Side-chain swaps in a minibinder against a Nitrobacter carrier protein

The target was a carrier domain-containing protein from Nitrobacter.

Target sequence: MKDASKSEVELASLILGYLCEAAPDQAASLTVDAKILDVIDSFSFVEMFGFIEAERGAAIDLSKAGPQDLETVQSFARFLSRI

Starting minibinder: SRRRLARRLFRLLVRKYGSEEDLDEIKDELLSEIEEAGEGVGDPELLRLAKRLIRSFVRAKRVKRNGGSEEDYEEAIDELWDAFMDLIEYVHNN

Predicted starting complex, target first:
Amino acid sequence: MKDASKSEVELASLILGYLCEAAPDQAASLTVDAKILDVIDSFSFVEMFGFIEAERGAAIDLSKAGPQDLETVQSFARFLSRI
Amino acid sequence: SRRRLARRLFRLLVRKYGSEEDLDEIKDELLSEIEEAGEGVGDPELLRLAKRLIRSFVRAKRVKRNGGSEEDYEEAIDELWDAFMDLIEYVHNN
Repeated sequence: MKDASKSEVELASLILGYLCEAAPDQAASLTVDAKILDVIDSFSFVEMFGFIEAERGAAIDLSKAGPQDLETVQSFARFLSRI
Repeated sequence: SRRRLARRLFRLLVRKYGSEEDLDEIKDELLSEIEEAGEGVGDPELLRLAKRLIRSFVRAKRVKRNGGSEEDYEEAIDELWDAFMDLIEYVHNN
């Protein structure tokens, strides 16, 4: 698997998959526009981060993120696709 | 550098997320690691923000592991998010 070459769409799917499992009551309404912290809390965000690192096979350098990059599934996937 | 310290901190938090280690030992280890990482950077504000993030993370983990009121947990995760975003914003802007 090419961890650095995952597309924005693939990364968005990983994030959505995590959110759907973490909040199954919201799963049917989740889209790439969902605000991540509306679905999970900040402690679970750390777990999600670790999940995505494992699926990528590479560390995520969050120090390159700006505040807007962590807002939605789409923005986070886009950030991840460019690092 | 600021980014290197932040990168190291985020990796440590992910590593400790699921840890069953004693919480006081986790806190001391994380604070010690960040003190060491902060040597040579010369940015006391970065160090302050990093330590705030560590303490808020351990507080949230303590409430989750040991059980507390929902109010205690909500306060802990709000503080954790604030600490996390403040650090991200600081590193982004400096």

Every structure and binding outcome here was predicted by computer, and none was measured in the laboratory.

Round one put Lys61Ile/His92Phe into the starting binder and gave a large predicted loss. Lys61, in the third helix, had rested against the target's Phe43, and His92, in the fourth, against its Gly66 and Pro67. Both replacements were more hydrophobic, but the variant could not be placed reliably, so there were no new contacts to explain the loss.

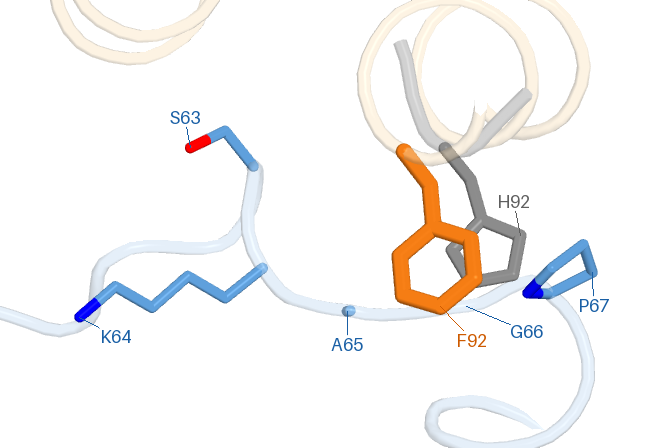
His92Phe near the target's Gly66 and Pro67, with the old side chain gray, the new one orange and target residues blue. These views use one predicted model apiece and draw its polar contacts as dashes; some don't hold up in repeat predictions, and the text doesn't count them.

In round two, Leu80Asn/Ile88Gln was predicted to weaken binding greatly. On the binder's fourth helix, Leu80 had covered the target's Ser42 and Phe43, and Ile88 its Leu62 and Gly66. No dependable complex emerged. Polar amides are costly to bury without hydrogen-bond partners, a plausible problem at either site.

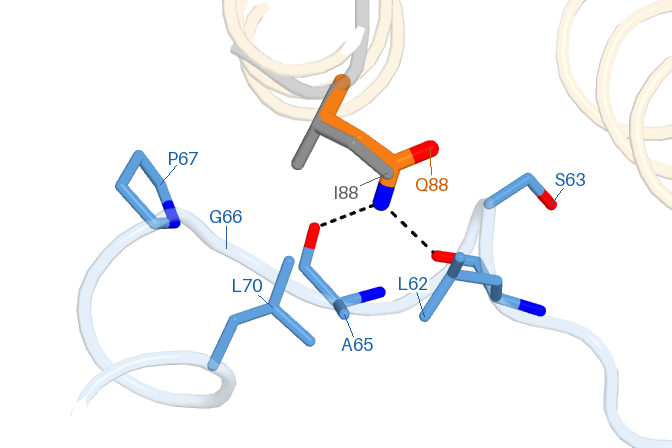
Ile88Gln with the target's Leu62, Gly66, Pro67 and Leu70.

Asp28Arg/Ile77Thr, in round three, brought a predicted gain and became the parent, the design on which further swaps were made. Binder position 28, in the second helix, had no lasting target contact before or after. Thr77, like the isoleucine, lay against the target's Asp41 and kept a backbone hydrogen bond with its Ser42. A small polar side chain may suit that polar edge. The binder's Arg11 also gained a salt bridge to the target's Glu53, though neither swap could be credited alone.

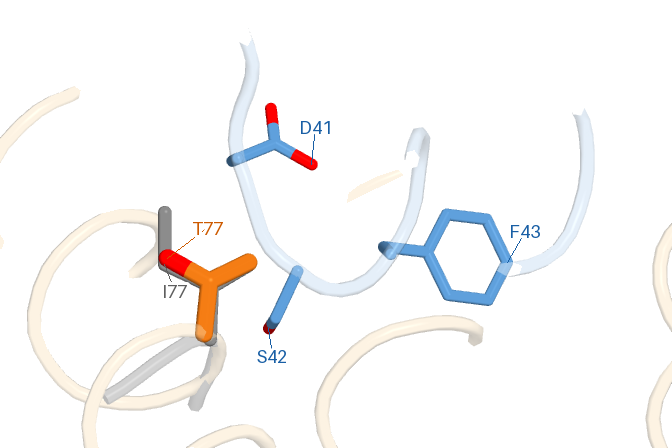
Ile77Thr beside the target's Asp41, Ser42 and Phe43.

Round four's Phe10Lys/Tyr17Phe/Phe84Ile was a far poorer predicted binder. In the first helix, Lys10 stayed by the target's Leu62, hydrogen-bonded to its Ile60 backbone and formed a salt bridge with its Glu53, while the binder's Arg11 lost that bridge. Phe17, in a loop, kept the tyrosine's contacts. Ile84, however, no longer reached the target's Phe45, Leu62 or Leu70. The new polar bonds apparently could not make up for lost hydrophobic contact.

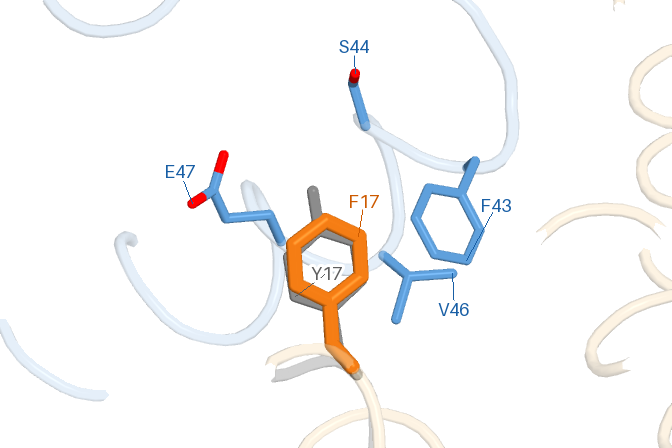
Tyr17Phe near the target's Phe43, Ser44, Val46 and Glu47.

With Lys64Glu/Glu89Asn in round five, predicted binding was weaker. The binder's Glu64 still met the target's Phe43, but the shorter Asn89 only grazed the target's Pro67, which the binder's Met85 also left. Thinner cover of that proline may have mattered, as may a new negative charge facing an acidic target.

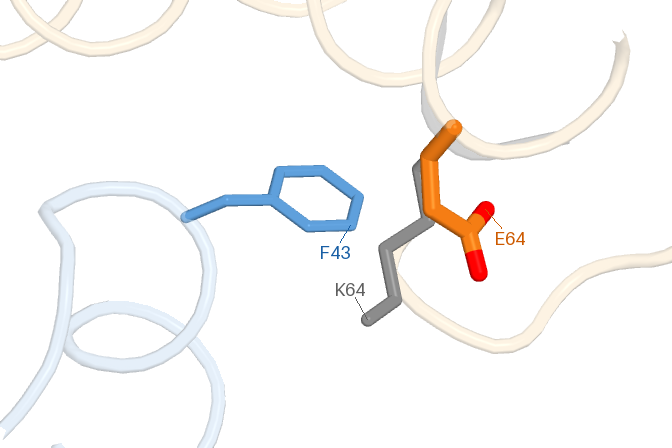
Lys64Glu next to the target's Phe43.

Round six tried Val14Leu/Ala60Val/Lys61Tyr, and the result was a predicted loss. The binder's Leu14 reached the target's Val46 as well as Phe49, and Val60 and Tyr61 stayed against the target's Phe43. Yet the binder's Phe57 lost the target's Val46, and its Phe84 lost Phe45. The added bulk perhaps nudged these rings out of place.

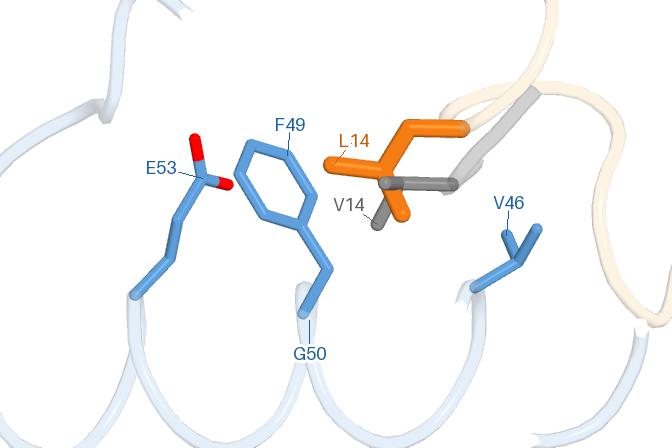
Val14Leu facing the target's Val46 and Phe49.

Lys61Arg/Glu89Leu followed in round seven and was predicted to weaken binding severely. The binder's original residues had touched the target's Phe43 and Pro67, respectively, and the variant found no trustworthy position. Arginine preserved the charge and leucine could in principle suit a proline, so the cause remained unclear.

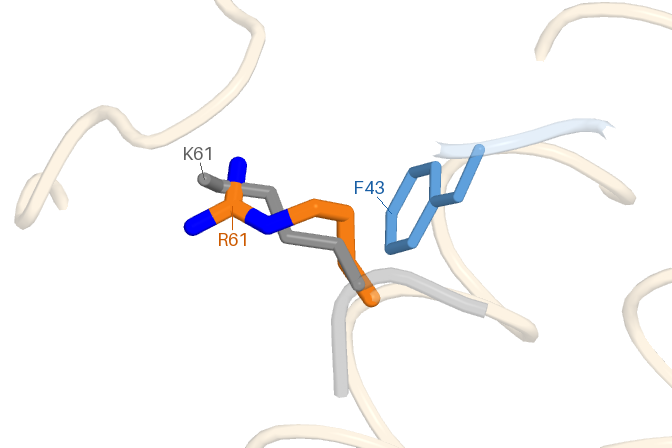
Lys61Arg alongside the target's Phe43.

In round eight, Tyr17Arg/Phe57Leu produced a large predicted loss. The binder's Tyr17 had spanned the target's Phe43, Val46 and Glu47, whereas arginine held none of them. Leu57, in the third helix, kept the target's Phe43 but not Val46. The binder shifted, and its Arg7 and Arg11 lost their salt bridges to the target's Asp61 and Glu53. The aromatic rings, or one of them, may have helped set its orientation.

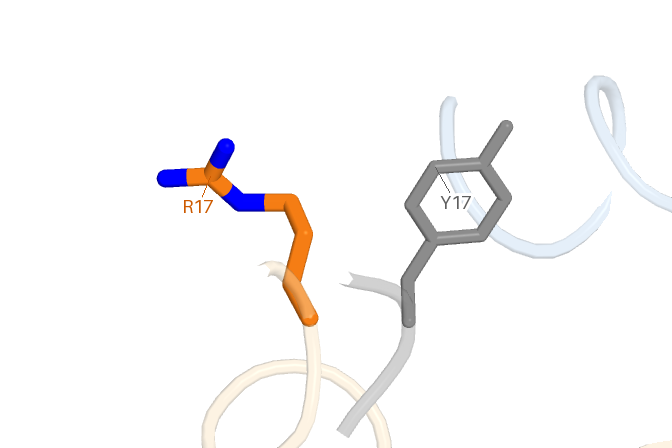
Tyr17Arg, with the old binder laid onto the new pose and no target residue near enough to draw.

Round nine's Arg7His/Leu87Val was a better predicted binder and took over as parent. In the first helix, His7 stayed against the target's Asp61, with a hydrogen bond replacing the salt bridge. Binder position 87 made no stable target contact either way, but neighbouring Ile88 gained the target's Pro67 and Leu70. The pair may have let the fourth helix settle more snugly.

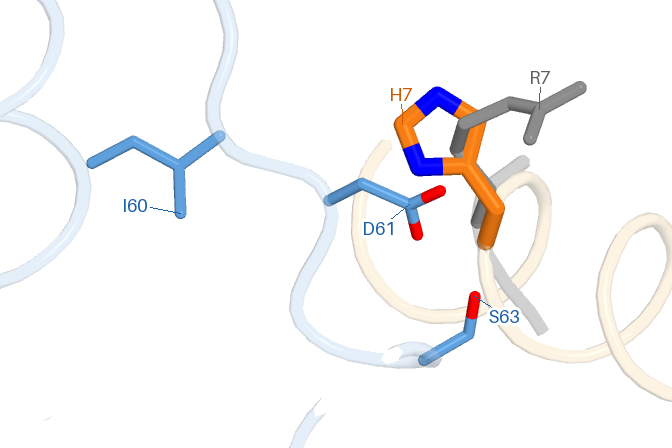
Arg7His by the target's Ile60, Asp61 and Ser63.

Predicted binding was much weaker with Trp81Ser/Ile88Ser in round ten. The binder's Trp81 had stretched across the target's Leu37, Ser42, Phe45 and Leu70, and serine kept only a backbone hydrogen bond with Ser42. Ser88 merely brushed the target's Ala65 and Leu70, where isoleucine had covered Gly66, Pro67 and Leu70. Shrinking both side chains together probably left too much nonpolar surface bare.

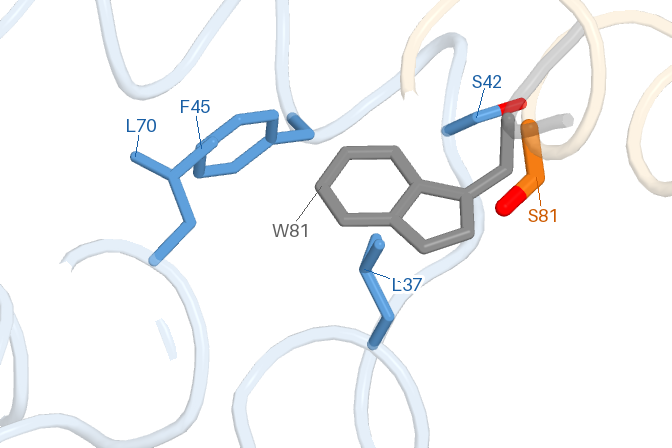
Trp81Ser opposite the target's Leu37, Ser42, Phe45 and Leu70.

Round eleven, Phe10Leu/Tyr17Val/His92Ser, gave a predicted loss. The binder's Leu10 and Val17 kept the same partners as the rings they replaced. Ser92 fell away from the target's Gly66 and Pro67, and the binder's Ile88 lost the target's Pro67 and Leu70, suggesting that the end of the fourth helix had loosened.

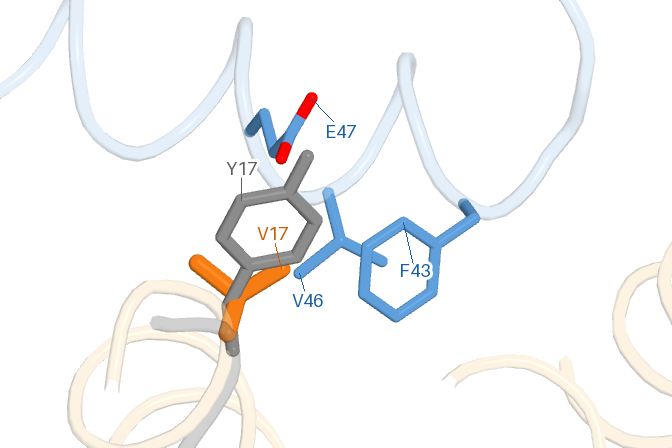
Tyr17Val with the target's Phe43, Val46 and Glu47.

Arg3Tyr/Leu13Arg made a much poorer predicted binder in round twelve. In the first helix, Arg3 had touched the target's Ser63 and Lys64, with a backbone hydrogen bond to Ser63, and Leu13 had just skimmed its Val46. The variant's placement was too uncertain to interpret. Losing that bond, or putting a charge near the hydrophobic face, could have contributed.

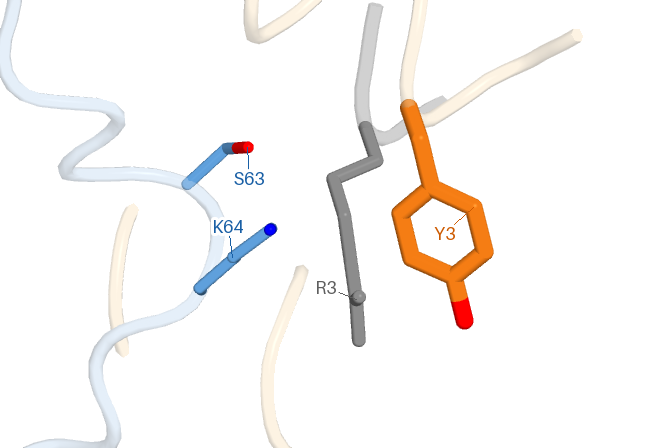
Arg3Tyr near the target's Ser63 and Lys64, with the variant laid onto the earlier design's pose.

In round thirteen, Phe10Tyr/Lys61Met was predicted to weaken binding. The binder's Tyr10 added the target's Ser63 to its Leu62 contact, Met61 remained on the target's Phe43, and the binder's Tyr17 gained a hydrogen bond to the target's Glu47. These contacts did not explain the loss, although every variant replacing the binder's Lys61 had now fared worse.

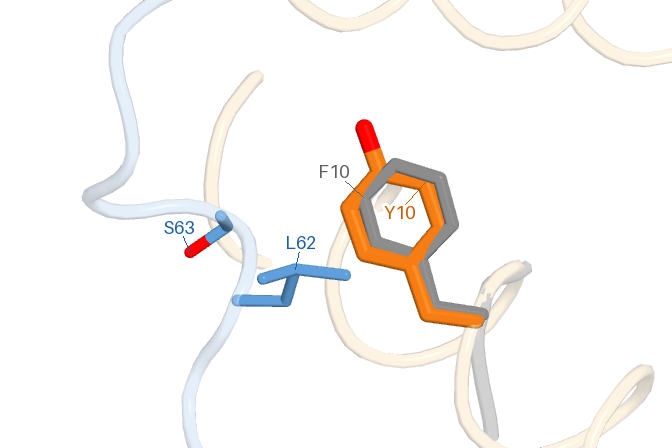
Phe10Tyr beside the target's Leu62 and Ser63.

Round fourteen made Arg11Trp/Phe57Val, at a large predicted loss. The binder's Trp11 could not form a salt bridge to the target's Glu53 and found no other partner. Val57 hardly reached the target's Phe43, where the ring had rested. A charge pair and an aromatic contact went together, and either could have been costly.

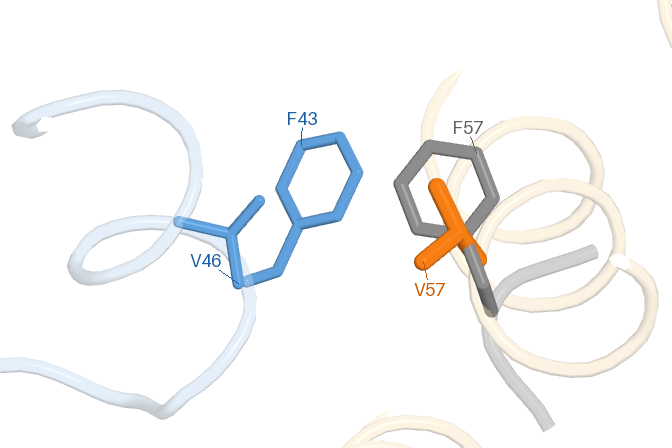
Phe57Val facing the target's Phe43 and Val46.

After Arg11Lys/Phe57Ile/Phe84Leu in round fifteen, predicted binding was far weaker. The binder's Lys11 kept the positive charge but missed the target's Glu53, only glancing its Ala59. Ile57 lost the target's Phe43, and Leu84 lost its Leu62 and Leu70. Conservative as these swaps looked, the shorter side chains seemed to lack the necessary reach.

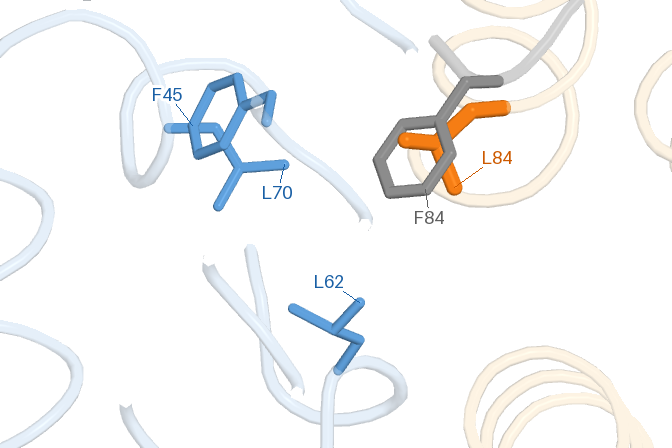
Phe84Leu near the target's Phe45, Leu62 and Leu70.

Round sixteen's Glu29Arg/Trp81Gly/His92Phe was predicted to strengthen binding, and it became the parent. Binder position 29 remained off the interface, though arginine may have offered distant attraction to the acidic target. Phe92 covered the target's Gly66 and Pro67, as histidine had. Gly81 retained only the backbone hydrogen bond with the target's Ser42, and the binder's Tyr17 left the interface, but its Phe84 gained the target's Val46 and Phe49. Removing the tryptophan may have let that ring reseat. In hindsight, this cast suspicion on Lys61Ile in round one and Ile88Ser in round ten, without isolating either.

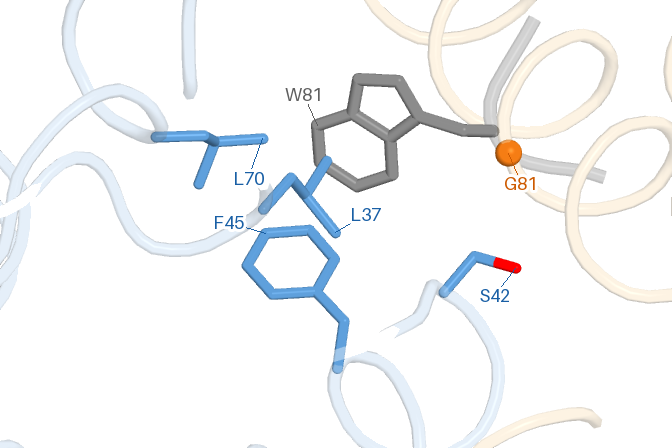
Trp81Gly with the target's Leu37, Ser42, Phe45 and Leu70.

His7Phe/Ile88Phe, in round seventeen, led to a large predicted loss. The binder's Phe7 still lay against the target's Asp61 but could not hydrogen-bond to it. Phe88 added the target's Ala65 to the isoleucine's contacts, while the binder's Met85 lost the target's Pro67. A missing polar bond and an oversized ring were both plausible causes.

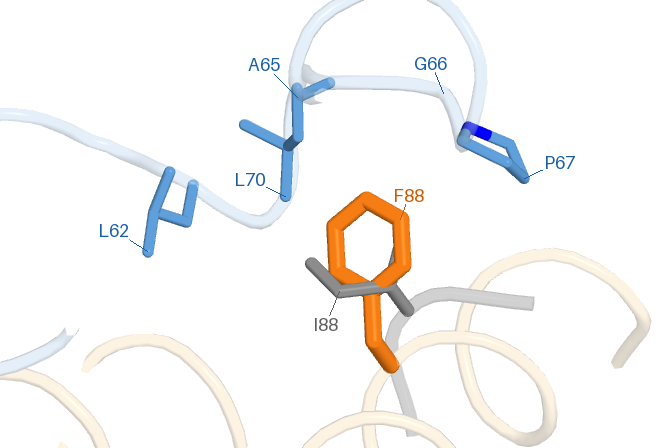
Ile88Phe among the target's Ala65, Gly66, Pro67 and Leu70.

In round eighteen, Arg3Tyr/Ile88Phe/Val91Leu was a far poorer predicted binder. The binder's Tyr3, like the arginine in this parent, scarcely met the target, and Leu91 lost valine's faint contact with the target's Ser63. Phe88 traded the target's Gly66 and Pro67 for Leu62 and Ala65, and the binder's Phe92 also lost Gly66. Again, a ring at position 88 seemed to disturb its neighbours.

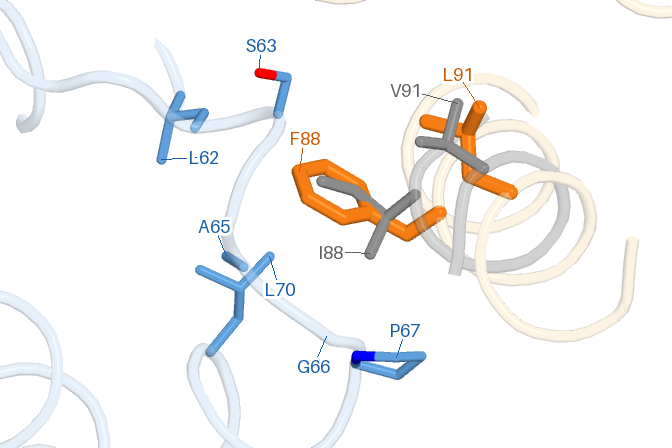
Ile88Phe/Val91Leu near the target's Leu62, Ser63, Ala65 and Leu70.

The best design came from round sixteen and carried Arg7His/Asp28Arg/Glu29Arg/Ile77Thr/Trp81Gly/Leu87Val/His92Phe. Its predicted binding was far stronger than the starting binder's, and its interface was modelled with confidence.

Final minibinder: SRRRLAHRLFRLLVRKYGSEEDLDEIKRRLLSEIEEAGEGVGDPELLRLAKRLIRSFVRAKRVKRNGGSEEDYEEATDELGDAFMDVIEYVFNN

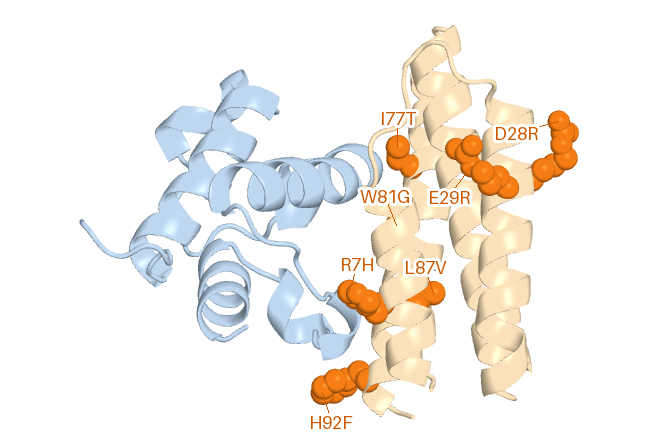
The final complex, with the target pale blue, the binder pale orange and side chains that differ from the start shown as orange spheres.

The predictions favored hydrophobic cover for the target's Phe43, Phe45, Val46 and Phe49, supplied by phenylalanines at binder positions 57 and 84, with Val14, Leu80 and the long side chains of Lys61 and Lys64 around them. For the target's stretch from Leu62 to Leu70, they favored the binder's Phe10, a medium-sized branched Ile88 and a ring at 92, supported by Met85 and Glu89. The target's acidic residues were best served by polar partners: the binder's His7 for Asp61, Arg11 for Glu53, and Tyr73 and Thr77 for Asp41. Binder position 81 could be as small as glycine.

Since every swap came in company, the cautions are inferences too. The predictions disfavored designs with smaller aliphatic residues at binder positions 57 or 84, polar or aromatic residues at 88, or replacements for Arg11 or Lys61. Added bulk or extra contacts did not by themselves bring a predicted gain.